Student: Which surface of the target does this binder cover? The target is a STAS/SEC14 domain-containing protein from Photobacterium, and the binder is a 74-residue minibinder built from three helices. I have both starting sequences.
Target: MLTMINLDIENAVAFSIDSKVTEDDMKRILLDAQAKTELHGKVVIFEQIENFDGIEFSALLEEVRYLFHAGISHVAKVAVVADKKWIEKIVKVEDKLFRKIDIKFFLPEEKDQAITFLKQQ
Starting binder: QKYDFAYFVLRDMIAFVIEKAEKNKGNEKVDKLAKKILEAIKKAVDYLEDDGDDDDLEKAMEKLEELLKKFAKQ

Structure prediction before any mutation:
């Protein structure tokens, strides 16, 4: 289940994931990212993971197909807030692969640091 | 320009591959295919970040879909 979060950051796409992300959830995120890119030029992402019940392969295929039909978003920074160590492993791989995005992992008790990180230029 | 948009999709691919590899520690087939997919993801990211040809990116994404289908069957 996806829940959109209102942060005090005008160009932030902020959401919480509990269990699985659906195709409709992904469309909501992408539409918000596109709208904020049009208004602000660049976006930052705050992703809070409450429970991660894996990604179903069928949902992943829907995301790949959607990629070819969606608009353009400009992501500068990503903060991932989660309490699972293996999610930090994923974030480390992402940060290594994406050379032009500043991606950081935060524990739930470090949420204020995550918000500060997203506000930094 | 497509780089910033593709982040969500490529990130979910990375998460899918790493989660399956963690659940199947010691399985040589899974580990080998996971490594191959991560290498293909890196190539797609490089096309995006280096403003590569859109046709080359499309081919890279088609290859990723093919590899992910094989991986899901493991």
């Amino acid at each position: 289940m996806l829940t959109m979060i209102n942060l005090d950051i005008e160009n932030a796409v902020a959401f919480s994931i509990d269990s699985k992300v659906t195709e409709d959830d992904m469309k909501r995120i992408l539409l918000d990212a596109q709208a904020k890119t049009e208004l602000h030029g660049k976006v930052v992402i705050f992703e809070q993971i409450e429970n991660f019940d894996g990604i179903e392969f069928s949902a992943l295929l829907e995301e790949v197909r959607y990629l070819f039909h969606a608009g353009i978003s400009h992501v500068a920074k990503v903060a991932v807030v989660a309490d699972k160590k293996w999610i930090e492993k994923i974030v480390k791989v992402e940060d290594k692969l994406f050379r032009k995005i500043d991606i950081k992992f935060f524990l739930p008790e470090e949420k204020d640091q995550a918000i500060t990180f997203l506000k930094q230029q | 320009q497509k780089y910033d948009f593709a982040y969500f999709v490529l990130r979910d691919m990375i998460a899918f591959v790493i989660e399956k590899a963690e659940k199947n520690k010691g399985n040589e087939k899974v580990d080998k295919l996971a490594k191959k997919i991560l290498e293909a993801i890196k190539k797609a990211v490089d096309y995006l970040e280096d403003d590569g040809d859109d046709d080359d990116l499309e081919k890279a994404m088609e290859k990723l879909e093919e590899l992910l289908k094989k991986f899901a069957k493991q």

Tutor: It covers a largely greasy surface with a charged rim. The target's F57, L60, L67, I90, V93, L97 and F98 supply most of the hydrophobic area. Around them sit acidic residues, E47, E63 and E94, and basic ones, K89, R99 and K100. The binder's helix 1 runs across the middle, helix 2 lies near L97 to K100, and helix 3 leans on F57, L60, L67 and F68. No laboratory binding result enters our discussion: the structures and the outcomes alike are computed. Each replacement is compared with the parent sequence, the best design so far, which changes only when a replacement beats it.

Student: Let's start in helix 1, with V9->P. Could it cost the binder some of its grip on the target?

Tutor: No, the predicted grip stays about as before, so the parent sequence is unchanged. V9 of the binder rests on the target's E63 and V64; P9 rests on E63 and L67. One small greasy contact is exchanged for another, which may be why little changes. Proline often disturbs helices, but here the model shows no clear penalty.

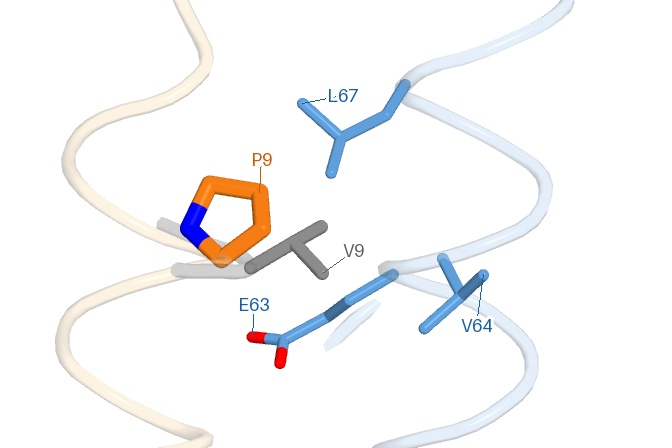
The V9->P replacement in close-up, old side chain gray and new one orange, with target residues E63, V64 and L67 in blue. Here and below, any dashes link polar atoms that lie close in one sampled model; the text goes by what most predictions agree on, which may be fewer bonds.

Student: Next is D12->P, one turn further along helix 1. Does this variant outperform the parent sequence at binding?

Tutor: No, the two are predicted to perform about alike, and the parent sequence stays. D12 touches the target's I55 and E63, and its negative charge lies close to that of E63. Proline removes the charge, but its own placement is not modelled confidently, so the contacts can't explain the even result.

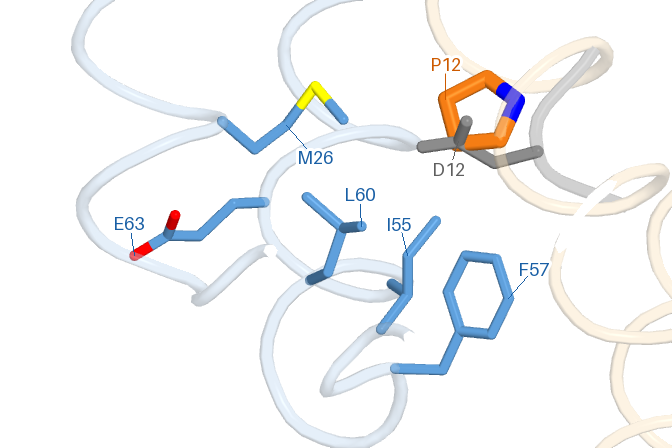
The D12->P replacement, shown with target residues M26, I55, F57, L60 and E63.

Student: What about D12->N, which keeps nearly the same shape without the charge? Describe the change in predicted affinity.

Tutor: Predicted affinity holds roughly steady, so again nothing is carried forward. N12 replaces the like-charge approach to the target's E63 with a hydrogen bond to it, while the contact with I55 goes. That looks like better chemistry locally, yet no gain follows. Other contacts shift too, including the loss of E19 against the target's W86, and these may offset it.

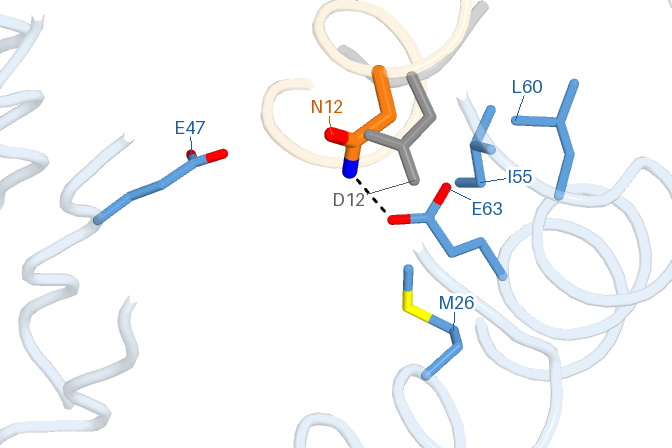
The D12->N replacement, shown with target residues M26, E47, I55, L60 and E63.

Student: Now the loop before helix 1: Y3->W. Which direction does binding move?

Tutor: Upward, and by a large predicted margin, so W3 joins the parent sequence. Y3 makes no steady contact with the target, whereas W3 lies against L67 and F68. A plausible reason is that tryptophan's larger aromatic surface suits this greasy patch. A few helix 1 contacts also rearrange.

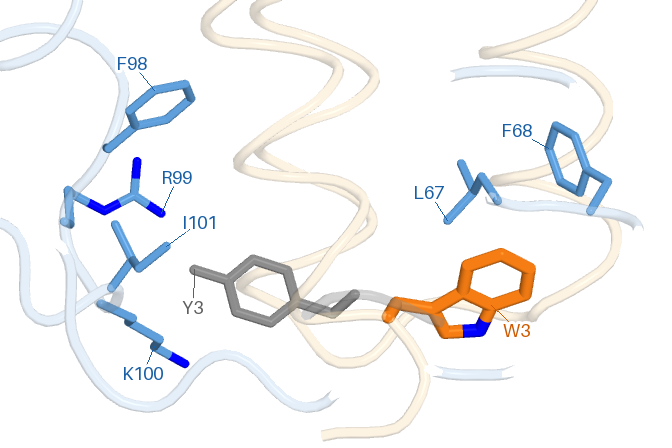
The Y3->W replacement, shown with target residues L67, F68, F98, R99, K100 and I101.

Student: With W3 in place, V9->P comes round again. Could it cost the binder some of its grip this time?

Tutor: Yes, the grip is predicted to loosen, a plain loss rather than a large one. The parent sequence keeps V9. In this setting V9 touches only the target's E63, and P9 touches both E63 and L67, so the local contacts don't account for the loss. Elsewhere, F5 lets go of L67 and F8 of E63, though other contacts form. The effect seems to depend on the rest of the binder.

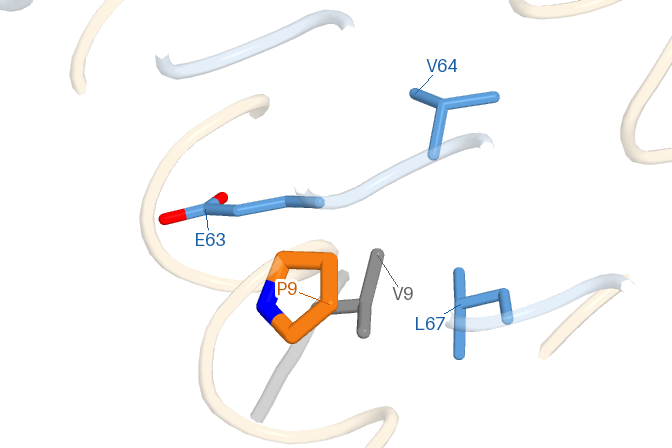
The V9->P replacement in the design carrying W3, shown with target residues E63, V64 and L67.

Student: Back to position 12, with D12->E, which keeps the charge but lengthens the side chain. Does it outperform the parent sequence?

Tutor: No, it is predicted to underperform badly, and D12 stays. D12 sits near the like charges of the target's E47 and E63 while touching I55 and E63. E12 still touches I55 and remains close to E47, but the whole binder shifts in the model, and A6 loses its contact with L67. The extra length may fit poorly here. Charge alone is a weak explanation, since D12->N removed it without any gain.

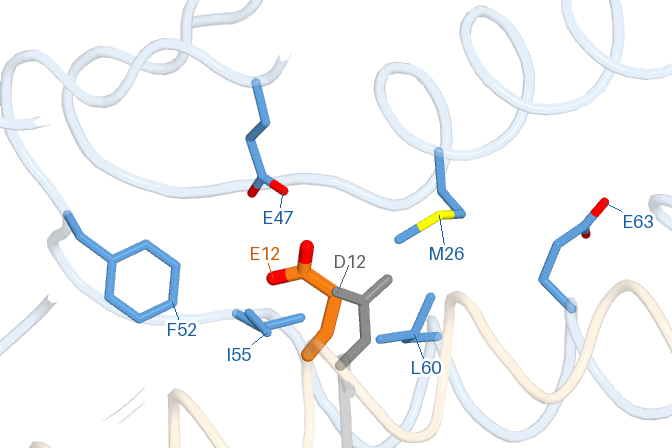
The D12->E replacement, shown with target residues M26, E47, F52, I55, L60 and E63.

Student: Moving to helix 2, describe the change in predicted affinity resulting from I41->A.

Tutor: Predicted affinity falls a long way, so I41 is retained. I41 only grazes the target's L97, and the position of A41 is uncertain in the model. So slight a contact hardly explains so large a drop. Perhaps the isoleucine's greasy bulk helps hold the binder's own helices together, but the contacts with the target can't show that.

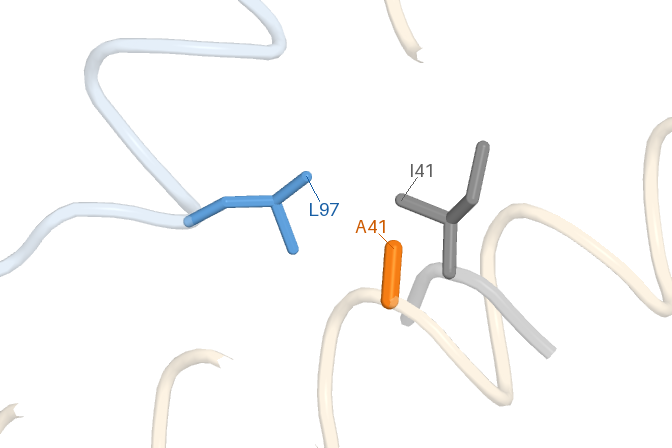
The I41->A replacement, shown with target residue L97.

Student: Then consider I41->Q, which restores length but brings a polar end. Which direction does binding move?

Tutor: Downward, again by a large predicted margin, and the parent sequence still has I41. The modelled placement of Q41 is uncertain too, and the light touch on the target's L97 is not clearly replaced. Alanine is small and glutamine is polar, so the pair is consistent with a need for a bulky, greasy side chain. The reason remains an inference.

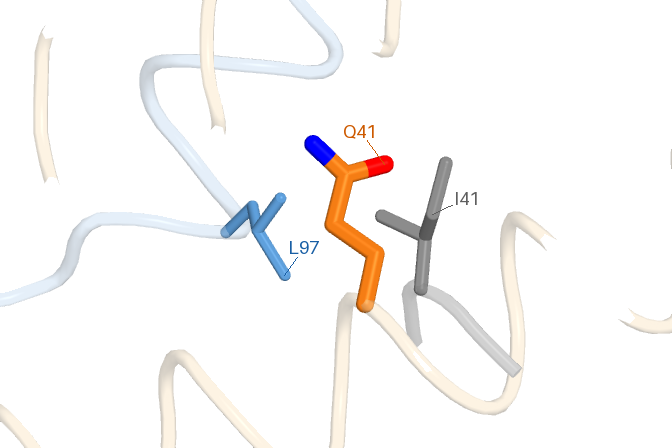
The I41->Q replacement, shown with target residue L97.

Student: Further along helix 2 is E49->Y. Could this cost the binder some of its grip?

Tutor: Yes, the grip is predicted to loosen greatly, so E49 stays. E49 forms a salt bridge with the target's R99, and its side chain hydrogen-bonds to the backbone of R99 and K100. Y49 keeps a hydrogen bond to the backbone of K100 and adds contact with F98, but it has no negative charge to pair with R99. Losing that pairing probably matters, although several helix 1 contacts change as well.

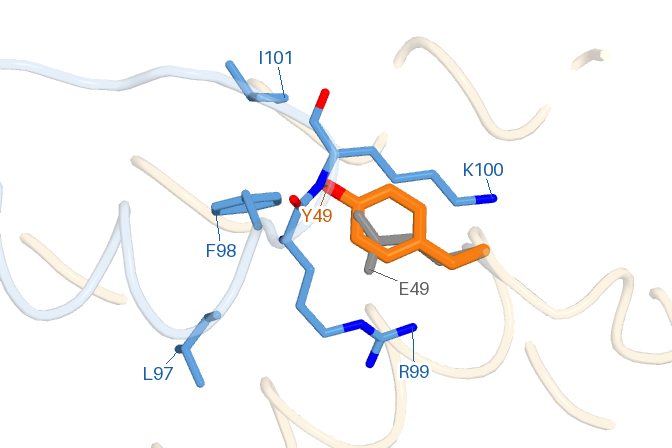
The E49->Y replacement, with the old binder laid onto the new pose, shown with target residues L97, F98, R99, K100 and I101.

Student: At the same position, does the E49->D variant outperform the parent sequence at binding?

Tutor: Yes, it is predicted to outperform by a wide margin, and D49 enters the parent sequence alongside W3. The contacts don't explain why. The salt bridge between E49 and the target's R99 is absent from this model, leaving D49 with a hydrogen bond from its own backbone to K100. What can be said is that aspartate keeps a negative charge beside the basic R99 and K100, in a shorter side chain.

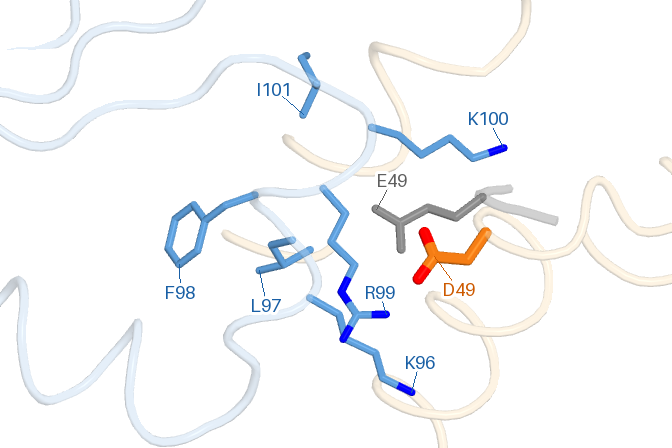
The E49->D replacement, shown with target residues K96, L97, F98, R99, K100 and I101.

Student: Let me put V9->P on this newer parent sequence, with W3 and D49. Describe the change in predicted affinity.

Tutor: Predicted affinity falls sharply, and V9 is kept. As before, P9 touches the target's E63 and L67 where V9 touches E63 alone, so the damage doesn't show at the site itself. The binder as a whole shifts, however, and W3 loses its contact with L67. Proline may disturb the helix that sets this placement, though that wasn't costly in the starting design.

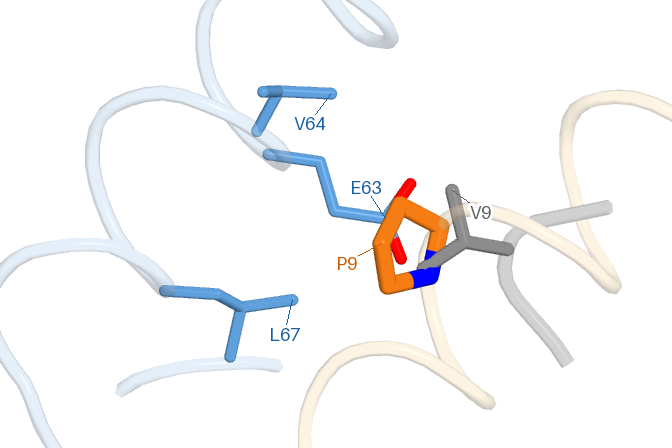
The V9->P replacement in the design carrying W3 and D49, shown with target residues E63, V64 and L67.

Student: A smaller change in helix 1, then: A6->G. Which direction does binding move?

Tutor: Downward, with a large predicted loss, so A6 remains. A6 rests on the target's L67, and glycine has no side chain with which to do so; its placement is also uncertain. Glycine makes helices more flexible as well, which may add to the cost.

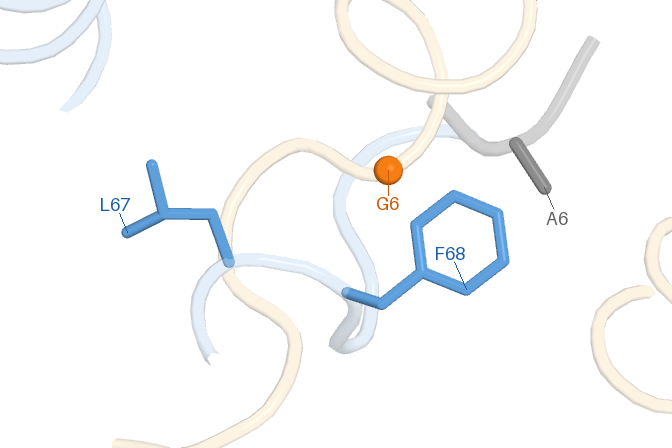
The A6->G replacement, shown with target residues L67 and F68.

Student: Helix 3 now, with L68->E. Could it cost the binder some of its grip on the target?

Tutor: Yes, the predicted grip loosens greatly, and L68 is kept. Both L68 and E68 lie against the target's F57, so the contact survives in name. The likely trouble is a charged side chain set against a greasy aromatic ring. The binder also shifts, with V9 leaving E63 and D12 leaving I55.

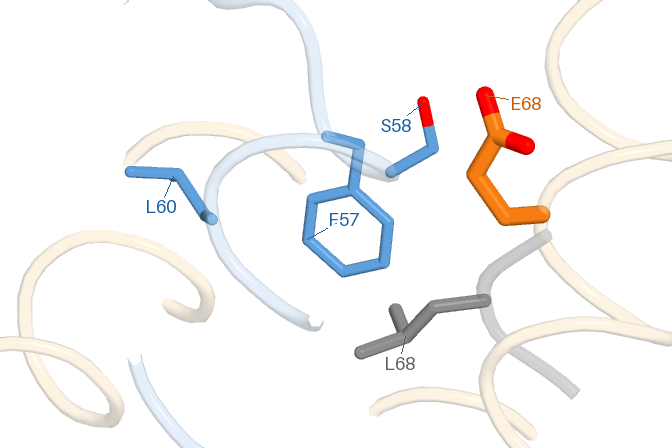
The L68->E replacement, shown with target residues F57, S58 and L60.

Student: Does the I14->A variant, in the middle of helix 1, outperform the parent sequence?

Tutor: No, it is predicted to underperform by a wide margin, so I14 stays. I14 lies against the target's V93, while A14 makes only a marginal contact with E94. The simplest inference is that alanine is too small to fill this part of the greasy surface.

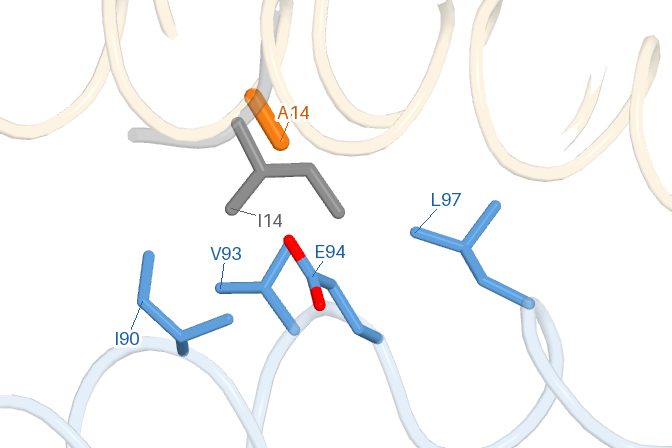
The I14->A replacement, shown with target residues I90, V93, E94 and L97.

Student: Returning to helix 3, L68->V stays greasy but is smaller. Describe the change in predicted affinity.

Tutor: Predicted affinity drops steeply, and the parent sequence holds on to L68. V68 still touches the target's F57, and D49 even regains a salt bridge with R99, so the contact list doesn't reveal the cause. Valine's smaller size may leave the space less well filled. Beside L68->E, this suggests that being greasy isn't enough here.

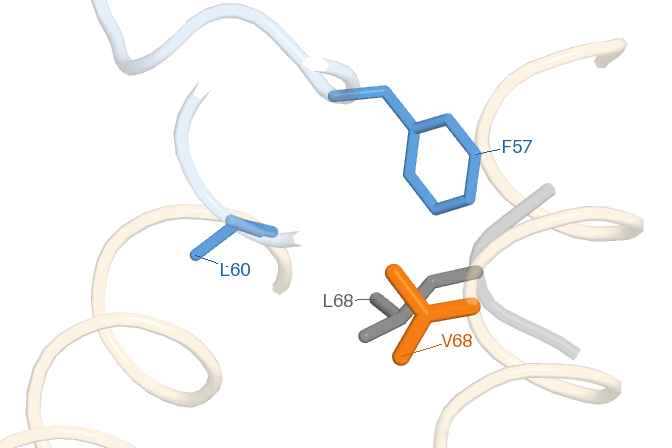
The L68->V replacement, shown with target residues F57 and L60.

Student: Back in helix 1, which direction does binding move with R11->H?

Tutor: Upward, a plain predicted gain, so H11 joins W3 and D49 in the parent sequence. R11 pairs with the target's E47 and lies against W86 and I90. H11 gives those up for a hydrogen bond to E94 and contact with E94 and F105. Histidine can offer both polar and aromatic contact, which may suit this mixed spot. D49 also regains its salt bridge with R99, so the local exchange may not be the whole story.

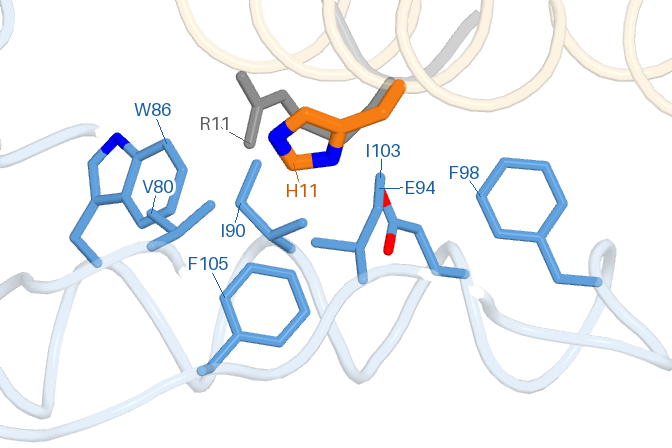
The R11->H replacement, shown with target residues V80, W86, I90, E94, F98, I103 and F105.

Student: So which design stands as the overall best?

Tutor: The one carrying Y3->W, E49->D and R11->H, predicted to bind far better than the starting design.
Final binder: QKWDFAYFVLHDMIAFVIEKAEKNKGNEKVDKLAKKILEAIKKAVDYLDDDGDDDDLEKAMEKLEELLKKFAKQ

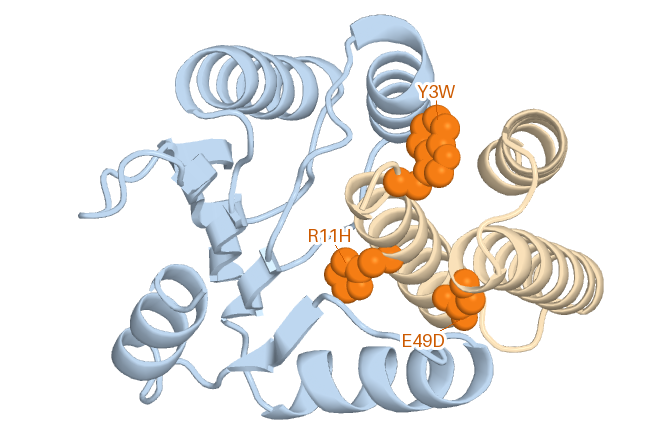
The whole final complex, target pale blue and binder pale orange, with the side chains that differ from the start as orange spheres.

Student: What does this target want from a binder, then?

Tutor: The predictions favor greasy side chains of the right size across the middle. At position 3, a large aromatic, tryptophan, covers the target's L67 and F68. Position 14 favors isoleucine against V93, and position 68 favors leucine against F57, where both valine and glutamate fare much worse. Position 6 favors alanine over glycine beside L67. Position 41 favors isoleucine over alanine or glutamine, for reasons the contacts leave open.

At the rim, position 49 favors a short acidic side chain near R99 and K100, and losing the charge to tyrosine is costly. Position 11 favors histidine near E94 and F105. At position 12, aspartate is the safe choice: asparagine and proline merely matched it in the starting design, while glutamate did much worse later.

The things to avoid are shrinking or charging the greasy contacts, and putting proline at position 9. That last replacement was harmless at first, then increasingly costly as the parent sequence changed, so a verdict on one replacement may not carry over to another background.